Nanobody replacements against an alphaproteobacterial OmpA-like domain-containing protein

Target sequence, possibly a single domain of the protein: MHFITRLLLLTLIFIPYNLYASDKLLIEIEYNELEIKFPLEHNDSVTEITNNMQKNSNFNILIEASAYKDYAPLPQLRIIALKRAMEIRKSFLSKGADIERISINILDMESNKENKIKIYQVGK

Starting nanobody (VHH): QVQLQESGGGLVQAGGSLRLSCAASGSTFSIKIMGWYRQAPGKQREFVAISFDDFNNYAGSVKGRFTISRDNAKNTVYLQMNSLEPEDTAVYYCNVNIGRDNYWGQGTQVTVSA

Predicted starting complex, target first:
Amino acid sequence: MHFITRLLLLTLIFIPYNLYASDKLLIEIEYNELEIKFPLEHNDSVTEITNNMQKNSNFNILIEASAYKDYAPLPQLRIIALKRAMEIRKSFLSKGADIERISINILDMESNKENKIKIYQVGK
Amino acid sequence: QVQLQESGGGLVQAGGSLRLSCAASGSTFSIKIMGWYRQAPGKQREFVAISFDDFNNYAGSVKGRFTISRDNAKNTVYLQMNSLEPEDTAVYYCNVNIGRDNYWGQGTQVTVSA
């Protein structure tokens, strides 16, 4: 009983920095190989999200980017992930989104082997 | 919390040069992405340059004229602006990303006279 309570307290102290409980996953984009191009099947979703951002000043977005390919050098994967995120941001900007309300995070690819972009709604 | 302080803006004649600096202070341990953005009167803020690891990237309108660089020991990013044109007139903003957090400076005015 006492041991379990102390363990939970320690995990709660660290969780808020690593888990944004108010974050909501909006889009998950899987990429092939080292492709960077914005996938057009998400164009309508980007428009809808941009409209919601314009209606709600607390509706900001976070673009979390990763890249992975077997045997690809880690520096190359980091650059691919950044370029994917910048292409996604460019799509939002083309629909009138405010660049100040779009954040980019490049995931640590030493421990992450995902080949995708995740777009979250985040609060101000 | 991270605080950003831009400097180096001013008035310059077309064809001239300026060097902008942005010093980051506070909780700067994991700064990975630093960049420059600008906003001209009546326009949206636009991307100028970004530095990530050994990778630098530029807006097409400034490529070949502007150079981003950084000093990680000082947590400082620079923008060397050469061959300035009146169209470069704007408030220039420094931006850093730390994990999921996004920080902006207050901006520094650059004015390029014909």
């Amino acid at each position: 009983m006492h041991f379990i309570t102390r363990l939970l307290l320690l995990t709660l102290i660290f969780i808020p920095y690593n888990l944004y409980a108010s974050d909501k996953l909006l889009i998950e984009i899987e990429y092939n190989e080292l492709e960077i191009k914005f996938p057009l099947e998400h164009n309508d979703s980007v428009t809808e999200i941009t409209n919601n951002m314009q209606k709600n000043s607390n509706f900001n977005i976070l673009i979390e980017a990763s890249a992975y390919k077997d045997y690809a050098p880690l520096p190359q994967l980091r650059i691919i992930a950044l370029k994917r995120a910048m292409e996604i941001r460019k799509s939002f900007l083309s629909k009138g989104a405010d660049i100040e309300r779009i954040s980019i995070n490049i995931l640590d690819m030493e421990s992450n082997k995902e080949n995708k972009i995740k777009i979250y709604q985040v609060g101000k | 919390q991270v605080q950003l302080q831009e400097s180096g803006g001013g008035l310059v004649q077309a064809g001239g040069s300026l060097r902008l600096s942005c010093a980051a202070s506070g909780s700067t341990f994991s700064i990975k992405i630093m960049g420059w953005y600008r906003q001209a009167p009546g326009k949206q803020r636009e991307f100028v340059a970004i530095s990530f690891d050994d990778f630098n990237n530029y807006a097409g309108s400034v490529k070949g004229r502007f150079t981003i660089s950084r000093d990680n020991a000082k947590n400082t990013v620079y923008l060397q602006m050469n061959s300035l044109e009146p169209e470069d007139t704007a408030v220039y903003y420094c931006n850093v990303n730390i994990g999921r957090d996004n920080y902006w400076g207050q901006g520094t005015q650059v004015t390029v006279s014909a």

The site combines a helical face of the target (R78, I79, L82, K83, M86, R89), strand residues including D23, L62, E64 and I102 to I106, and a loop bearing D98, I99 and E100. The binder's CDR2 lies mainly against the helix and its CDR3 against the strands, while framework residues meet the helix and loop. Numbering is sequential along each chain and follows no antibody scheme.

Every structure here, like every gain, loss or lack of change, is a computational estimate rather than a measurement. Each candidate makes replacements in the template, the best binder so far, which is initially the starting nanobody.

Candidate 1. F52L+N102D changes a CDR2 ring lying against target R78, L82 and I106, and a CDR3 residue resting on target S103. The pair is predicted to be strongly deleterious. No reliable complex emerges, so altered shape at 52 and the new negative charge at 102 both remain possible causes.

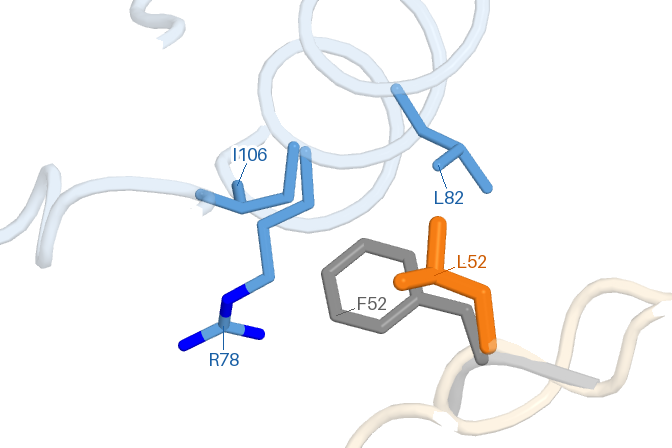
F52L overlaid on the template's pose near target R78, L82 and I106, with the old side chain gray, the new one orange and target residues blue. Here and below, any dashes link polar atoms that lie close in one sampled model; the discussion ignores those that don't recur across predictions.

Candidate 2. I50R+N97S replaces a CDR2 contact with target M86 and a CDR3 residue that grazes target I104. Predicted binding is much weaker, and the binder has no dependable placement. Arginine may be too long and too charged for a spot against methionine, though its effect is not separated from that of N97S.

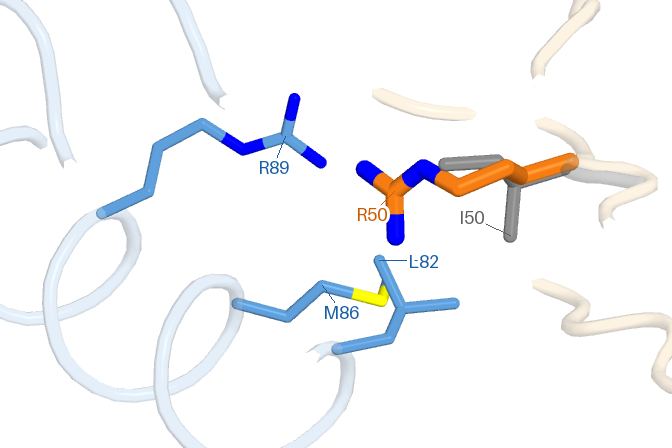
I50R overlaid on the template's pose, with target L82, M86 and R89.

Candidate 3. In D53G+R100L, the original aspartate only brushes target R78, whereas the arginine forms salt bridges with target D23 and E64 and leans on target L62. This is expected to be a far weaker binder. Its position is unresolved, but leucine cannot pair with acidic residues, which plausibly contributes.

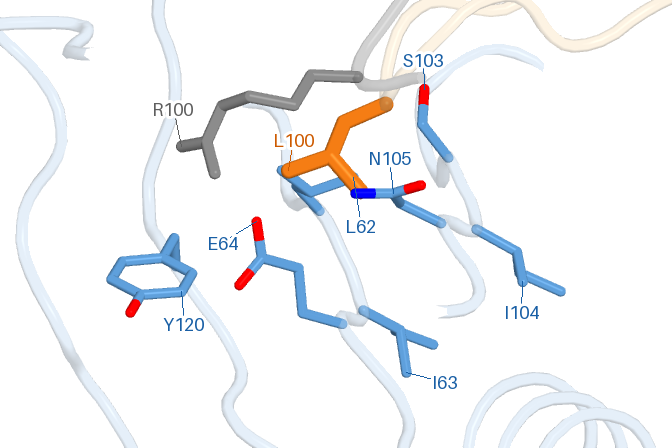
R100L overlaid on the template's pose, near target L62, E64, N105 and Y120.

Candidate 4. G99Y+R100T alters the same salt-bridging arginine and the adjacent glycine, which lightly touches target I104 and N105. The combination is predicted to be deleterious. The binder adopts a different pose, with Y99 against target M86 and in a backbone hydrogen bond with target R89, and T100 against target I104. These contacts apparently do not make up for the original arrangement.

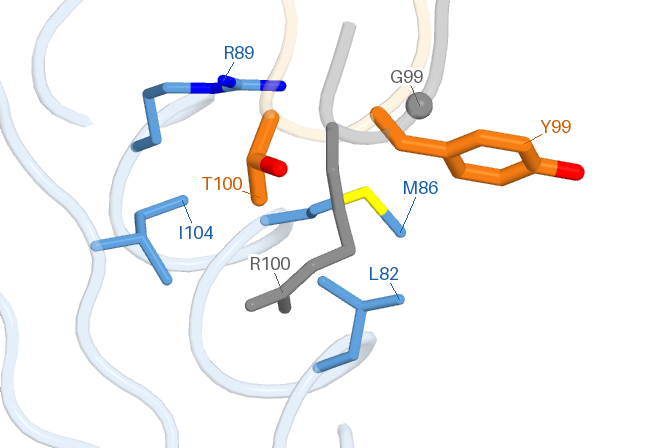
G99Y+R100T with the template overlaid on the new pose, near target L82, M86, R89 and I104.

Candidate 5. I33F+F52L enlarges a CDR1 residue that skims target L82, I104 and I106, and shrinks the side chain covering target R78, L82 and I106. Predicted binding is far weaker. F33 now presses on target I104, while L52 keeps target R78 and L82 but loses I106. That gap, or the added bulk at 33, may spoil the fit between helix and strand.

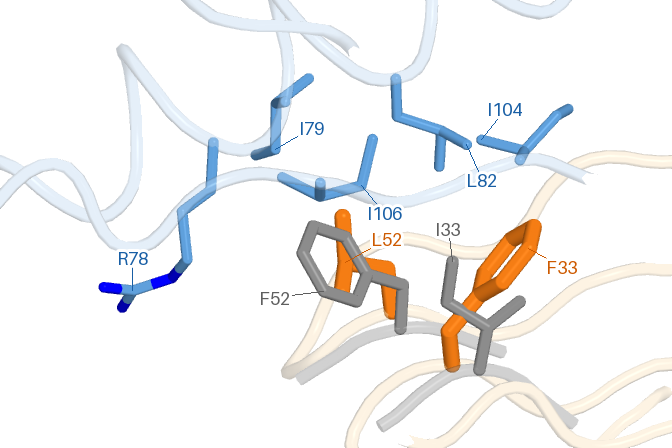
I33F+F52L with target R78, I79, L82, I104 and I106.

Candidate 6. N97A+G99K changes two CDR3 residues in marginal contact, the first with target I104 and the second with target I104 and N105. The pair is predicted to be beneficial, and this candidate becomes the template. A97 and K99 touch the same residues just as lightly, so the contacts do not explain the gain.

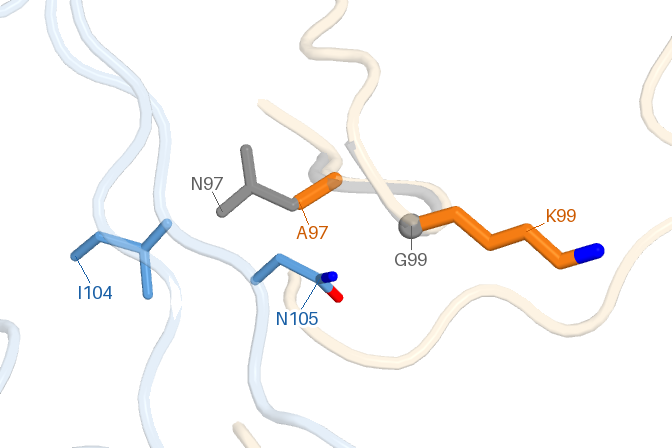
N97A+G99K with target I104 and N105.

Candidate 7. F55L+R100K exchanges the CDR2 ring seated on target I79, L82 and K83, and the arginine paired with target D23 and E64. A much weaker binder is expected, with no trustworthy pose. Keeping hydrophobicity at 55 and charge at 100 is apparently not enough. Leucine offers less surface than phenylalanine, and lysine lacks arginine's broad hydrogen-bonding head.

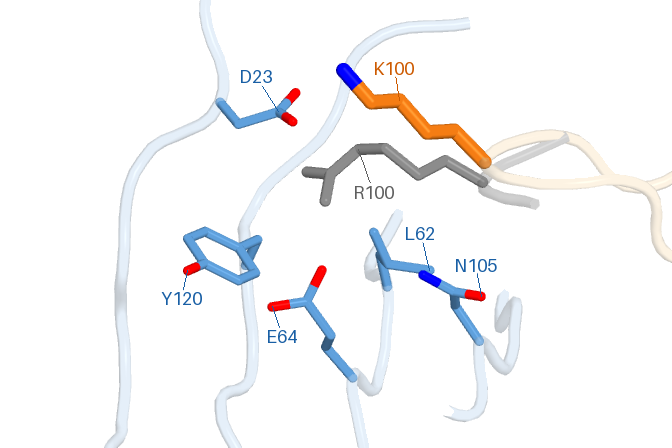
R100K overlaid on the template's pose, near target D23, L62 and E64.

Candidate 8. F55R+R100S puts a charge in place of the ring on the target helix, and a short polar group in place of the arginine at target D23, L62 and E64. The effect is predicted to be strongly deleterious. No convincing complex forms, perhaps because nonpolar packing and charge pairing are disrupted together.

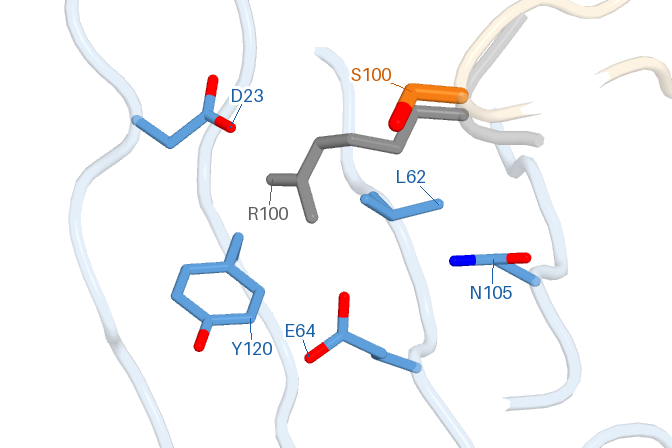
R100S overlaid on the template's pose, near target D23, L62 and E64.

Candidate 9. I33L+N57S involves a CDR1 residue in faint contact with target L82, I104 and I106, and a CDR2 residue just reaching target M86. Predicted binding is stronger, and both replacements enter the template. L33 grazes target L82 and I104, S57 still brushes target M86, and binder K32 now sits near the like-charged target R78. None of this accounts for the improvement.

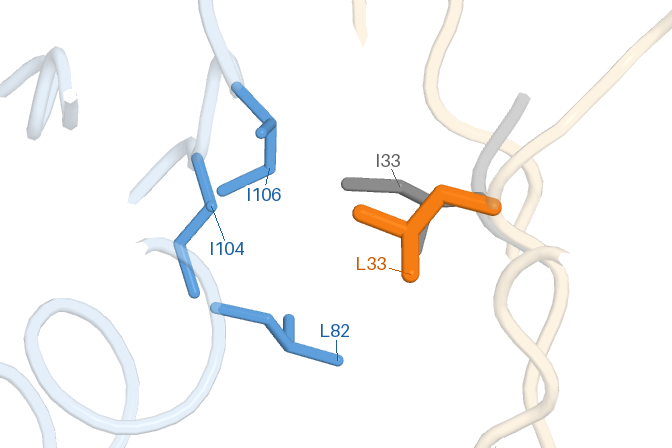
I33L with target L82, I104 and I106.

Candidate 10. D53N+R100S neutralizes the aspartate bordering target R78 and the arginine that, in this template, pairs with target D23 and rests on target L62. The candidate is expected to bind far more weakly and cannot be placed reliably. Loss of the salt bridge is a likely contributor, since serine has neither the reach nor the charge.

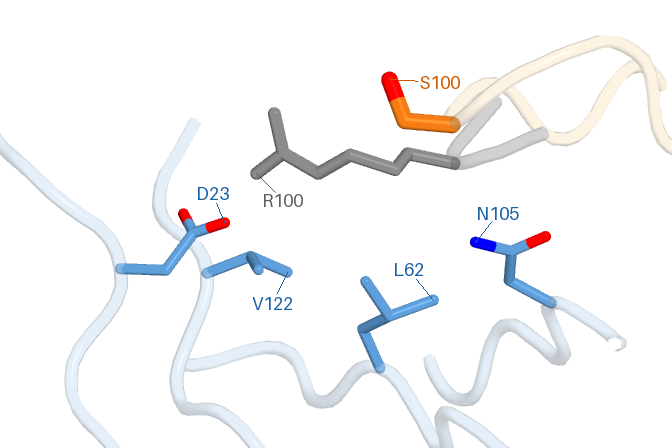
R100S overlaid on the template's pose, with target D23, L62, N105 and V122.

Candidate 11. T28S+F52I changes a CDR1 residue with no lasting target contact and the ring on target R78, L82 and I106. The pair is predicted to be neutral, so the template stays. I52 retains those contacts, binder L33 and I50 settle against target L82, and binder D53 against target R78. Binder N102 loses a hydrogen bond that the template makes to target S103. Closer packing by neighbors may offset the smaller side chain.

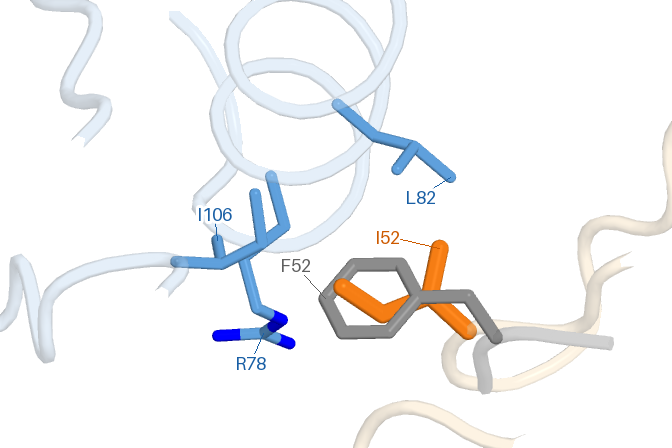
F52I with target R78, L82 and I106.

Candidate 12. F52L+K99G replaces that same ring and removes the lysine skirting target I104 and N105. Predicted binding is much weaker, with no well-defined pose. Leucine at 52 has now fared poorly with different partners while isoleucine is tolerated, suggesting that side-chain branching matters here, although F52L is not tested alone.

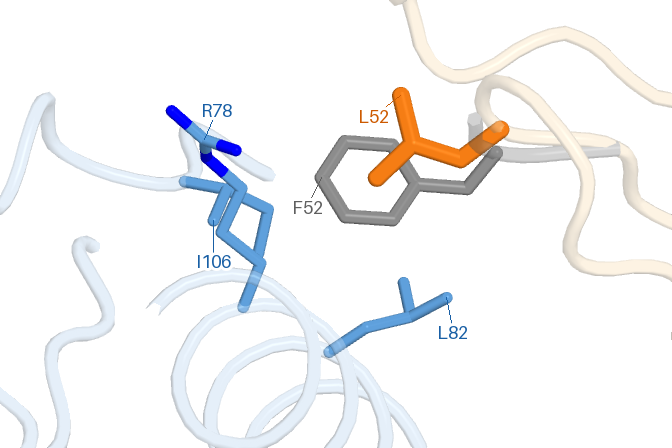
F52L overlaid on the template's pose, with target R78, L82 and I106.

Candidate 13. F55Q+N102F swaps the ring on target I79, L82 and K83 for an amide, and the amide hydrogen-bonded to target S103 for a ring. This is predicted to be highly deleterious, and the bound geometry is uncertain. Glutamine probably covers the nonpolar patch poorly, and a phenylalanine side chain cannot supply the hydrogen bond.

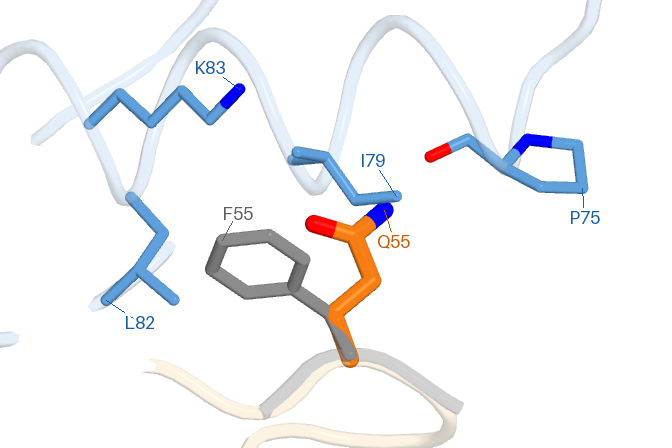
F55Q overlaid on the template's pose, with target P75, I79, L82 and K83.

Candidate 14. F52I+N56T alters the ring spanning target R78, L82 and I106, plus a CDR2 residue without a steady partner. Predicted binding is essentially unchanged, and the template is kept. I52 holds target L82 and I106, while binder D53 takes up target R78. Again binder L33 and I50 close on target L82, and the hydrogen bond to target S103 disappears. Position 52 therefore seems not to require aromaticity.

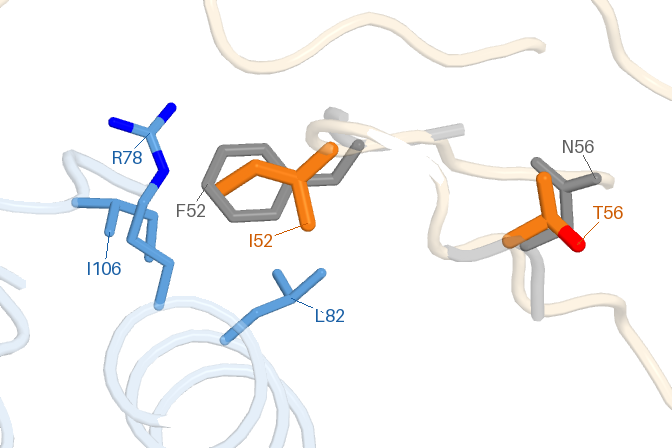
F52I+N56T with target R78, L82 and I106.

Candidate 15. D53W+K99N replaces two charged residues at the fringe, the aspartate by target R78 and the lysine by target I104 and N105. The result is expected to be a stronger binder and becomes the template. W53 lies against target R78, binder I50 gains target L82, and binder K32 is no longer close to target R78. Binder N102 shifts its hydrogen bond from target S103 to the backbone of target I104, while binder N99 stays peripheral. Tryptophan's broad face suits an arginine and may explain the gain, but neither replacement is isolated.

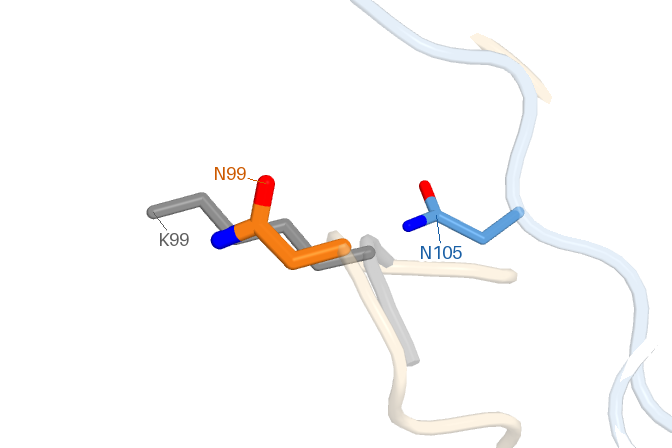
K99N with target N105.

Candidate 16. S57N+N99G restores two starting residues, at positions in slight contact with target M86 and with target I104 and N105, respectively. The reversal is predicted to be neutral and is not carried forward. The light contacts persist. This hints that the earlier gains owe more to the accompanying replacements at 33, 53 and 97.

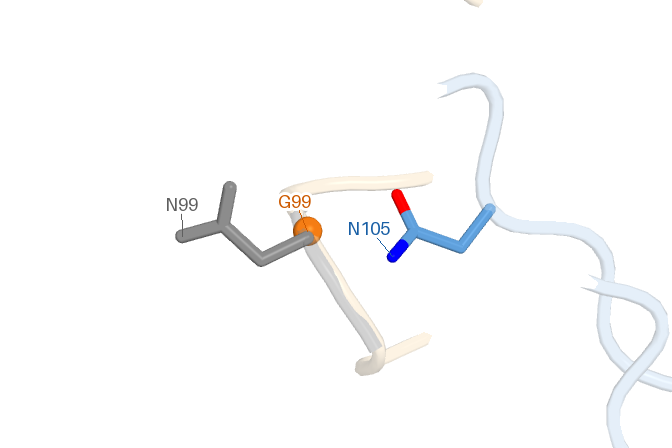
N99G with target N105.

Candidate 17. F55P+N99L changes the ring covering target I79, L82 and K83, and the asparagine at the edge of target I104 and N105. Predicted binding is far weaker. P55 keeps only target I79, and binder L99 just reaches target N105. In the framework, Q44 trades its hydrogen bond with target D98 for one to the backbone of target L93, and W104 gains target I99. Reduced helix coverage, possibly with proline constraining CDR2, is the likeliest cause.

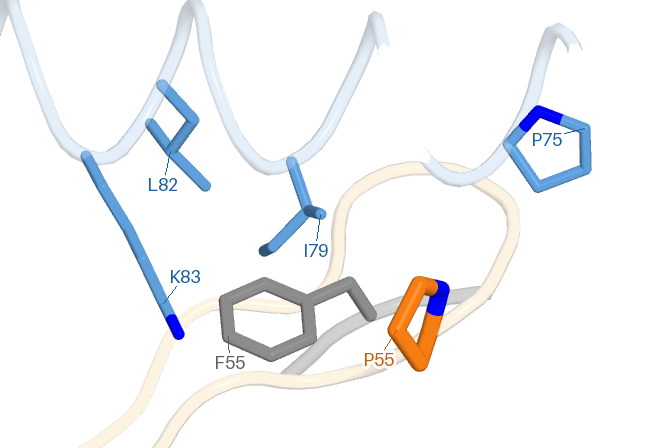
F55P with target P75, I79, L82 and K83.

Candidate 18. R100K+N102M replaces the arginine bridging target D23 and E64, and the asparagine that rests on target S103 and bonds to the backbone of target I104. A much weaker binder is expected, and no credible pose is found. Lysine may span the acids less well, and methionine lacks the hydrogen-bonding amide.

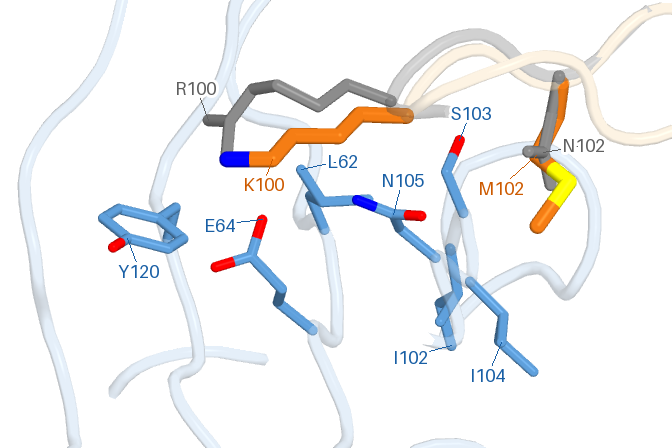
R100K+N102M overlaid on the template's pose, near target L62, E64, S103 and I104.

Candidate 19. W53D+N102D puts aspartate in place of both the tryptophan on target R78 and the asparagine at target S103 and I104. The pair is predicted to be strongly deleterious, leaving the placement unresolved. Earlier templates accommodate D53, so suspicion falls more on D102, whose carboxylate cannot donate a hydrogen bond. Losing the tryptophan's packing may add to the cost.

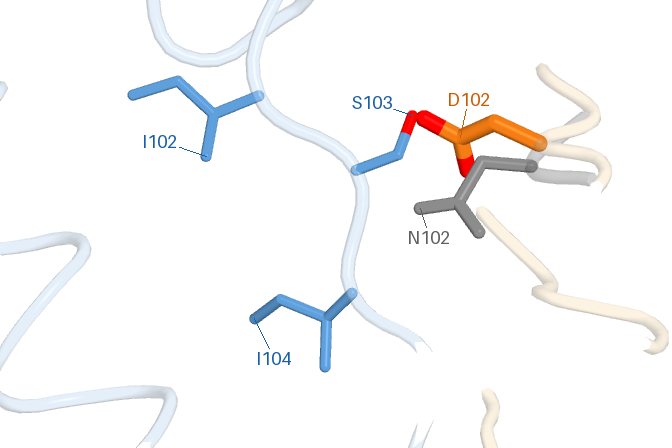
N102D overlaid on the template's pose, with target I102, S103 and I104.

The best design is candidate 15, which differs from the start by I33L+D53W+N57S+N97A+G99N. Its predicted binding is far stronger than that of the starting nanobody, and its interface is modelled with confidence.

Final sequence: QVQLQESGGGLVQAGGSLRLSCAASGSTFSIKLMGWYRQAPGKQREFVAISFWDFNSYAGSVKGRFTISRDNAKNTVYLQMNSLEPEDTAVYYCNVAINRDNYWGQGTQVTVSA

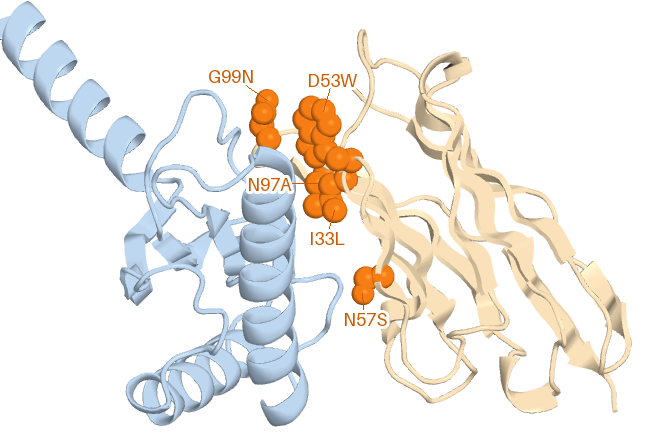
The final complex, with the target pale blue, the binder pale orange and side chains that differ from the start as orange spheres.

The predictions favor a hydrophobic CDR2 surface over the target helix. Binder F55 covers target I79, L82 and K83, binder I50 meets target L82 and M86, and binder W53 lies on target R78. Phenylalanine or isoleucine at 52 links target L82 and I106. Along the strands, the preference is for specific polar groups: arginine at 100 for target D23 and E64, and asparagine at 102 for the backbone of target I104.

The framework completes the modelled interface, although its preferences are untested. Binder Y37 and Q44 hydrogen-bond to target R89 and D98, binder F47 covers target M86, and binder R45 and W104 meet target E100, the arginine through a salt bridge. At the margins, binder L33 and A97 accompany predicted gains, while positions 57 and 99 accept more than one residue.

The predictions disfavor replacing binder F55, R100 or N102, even with the similar residues tried, as well as leucine at 52 and arginine at 50. Because all replacements come in pairs, these warnings are firmest where they recur with different partners, as at 52, 55, 100 and 102.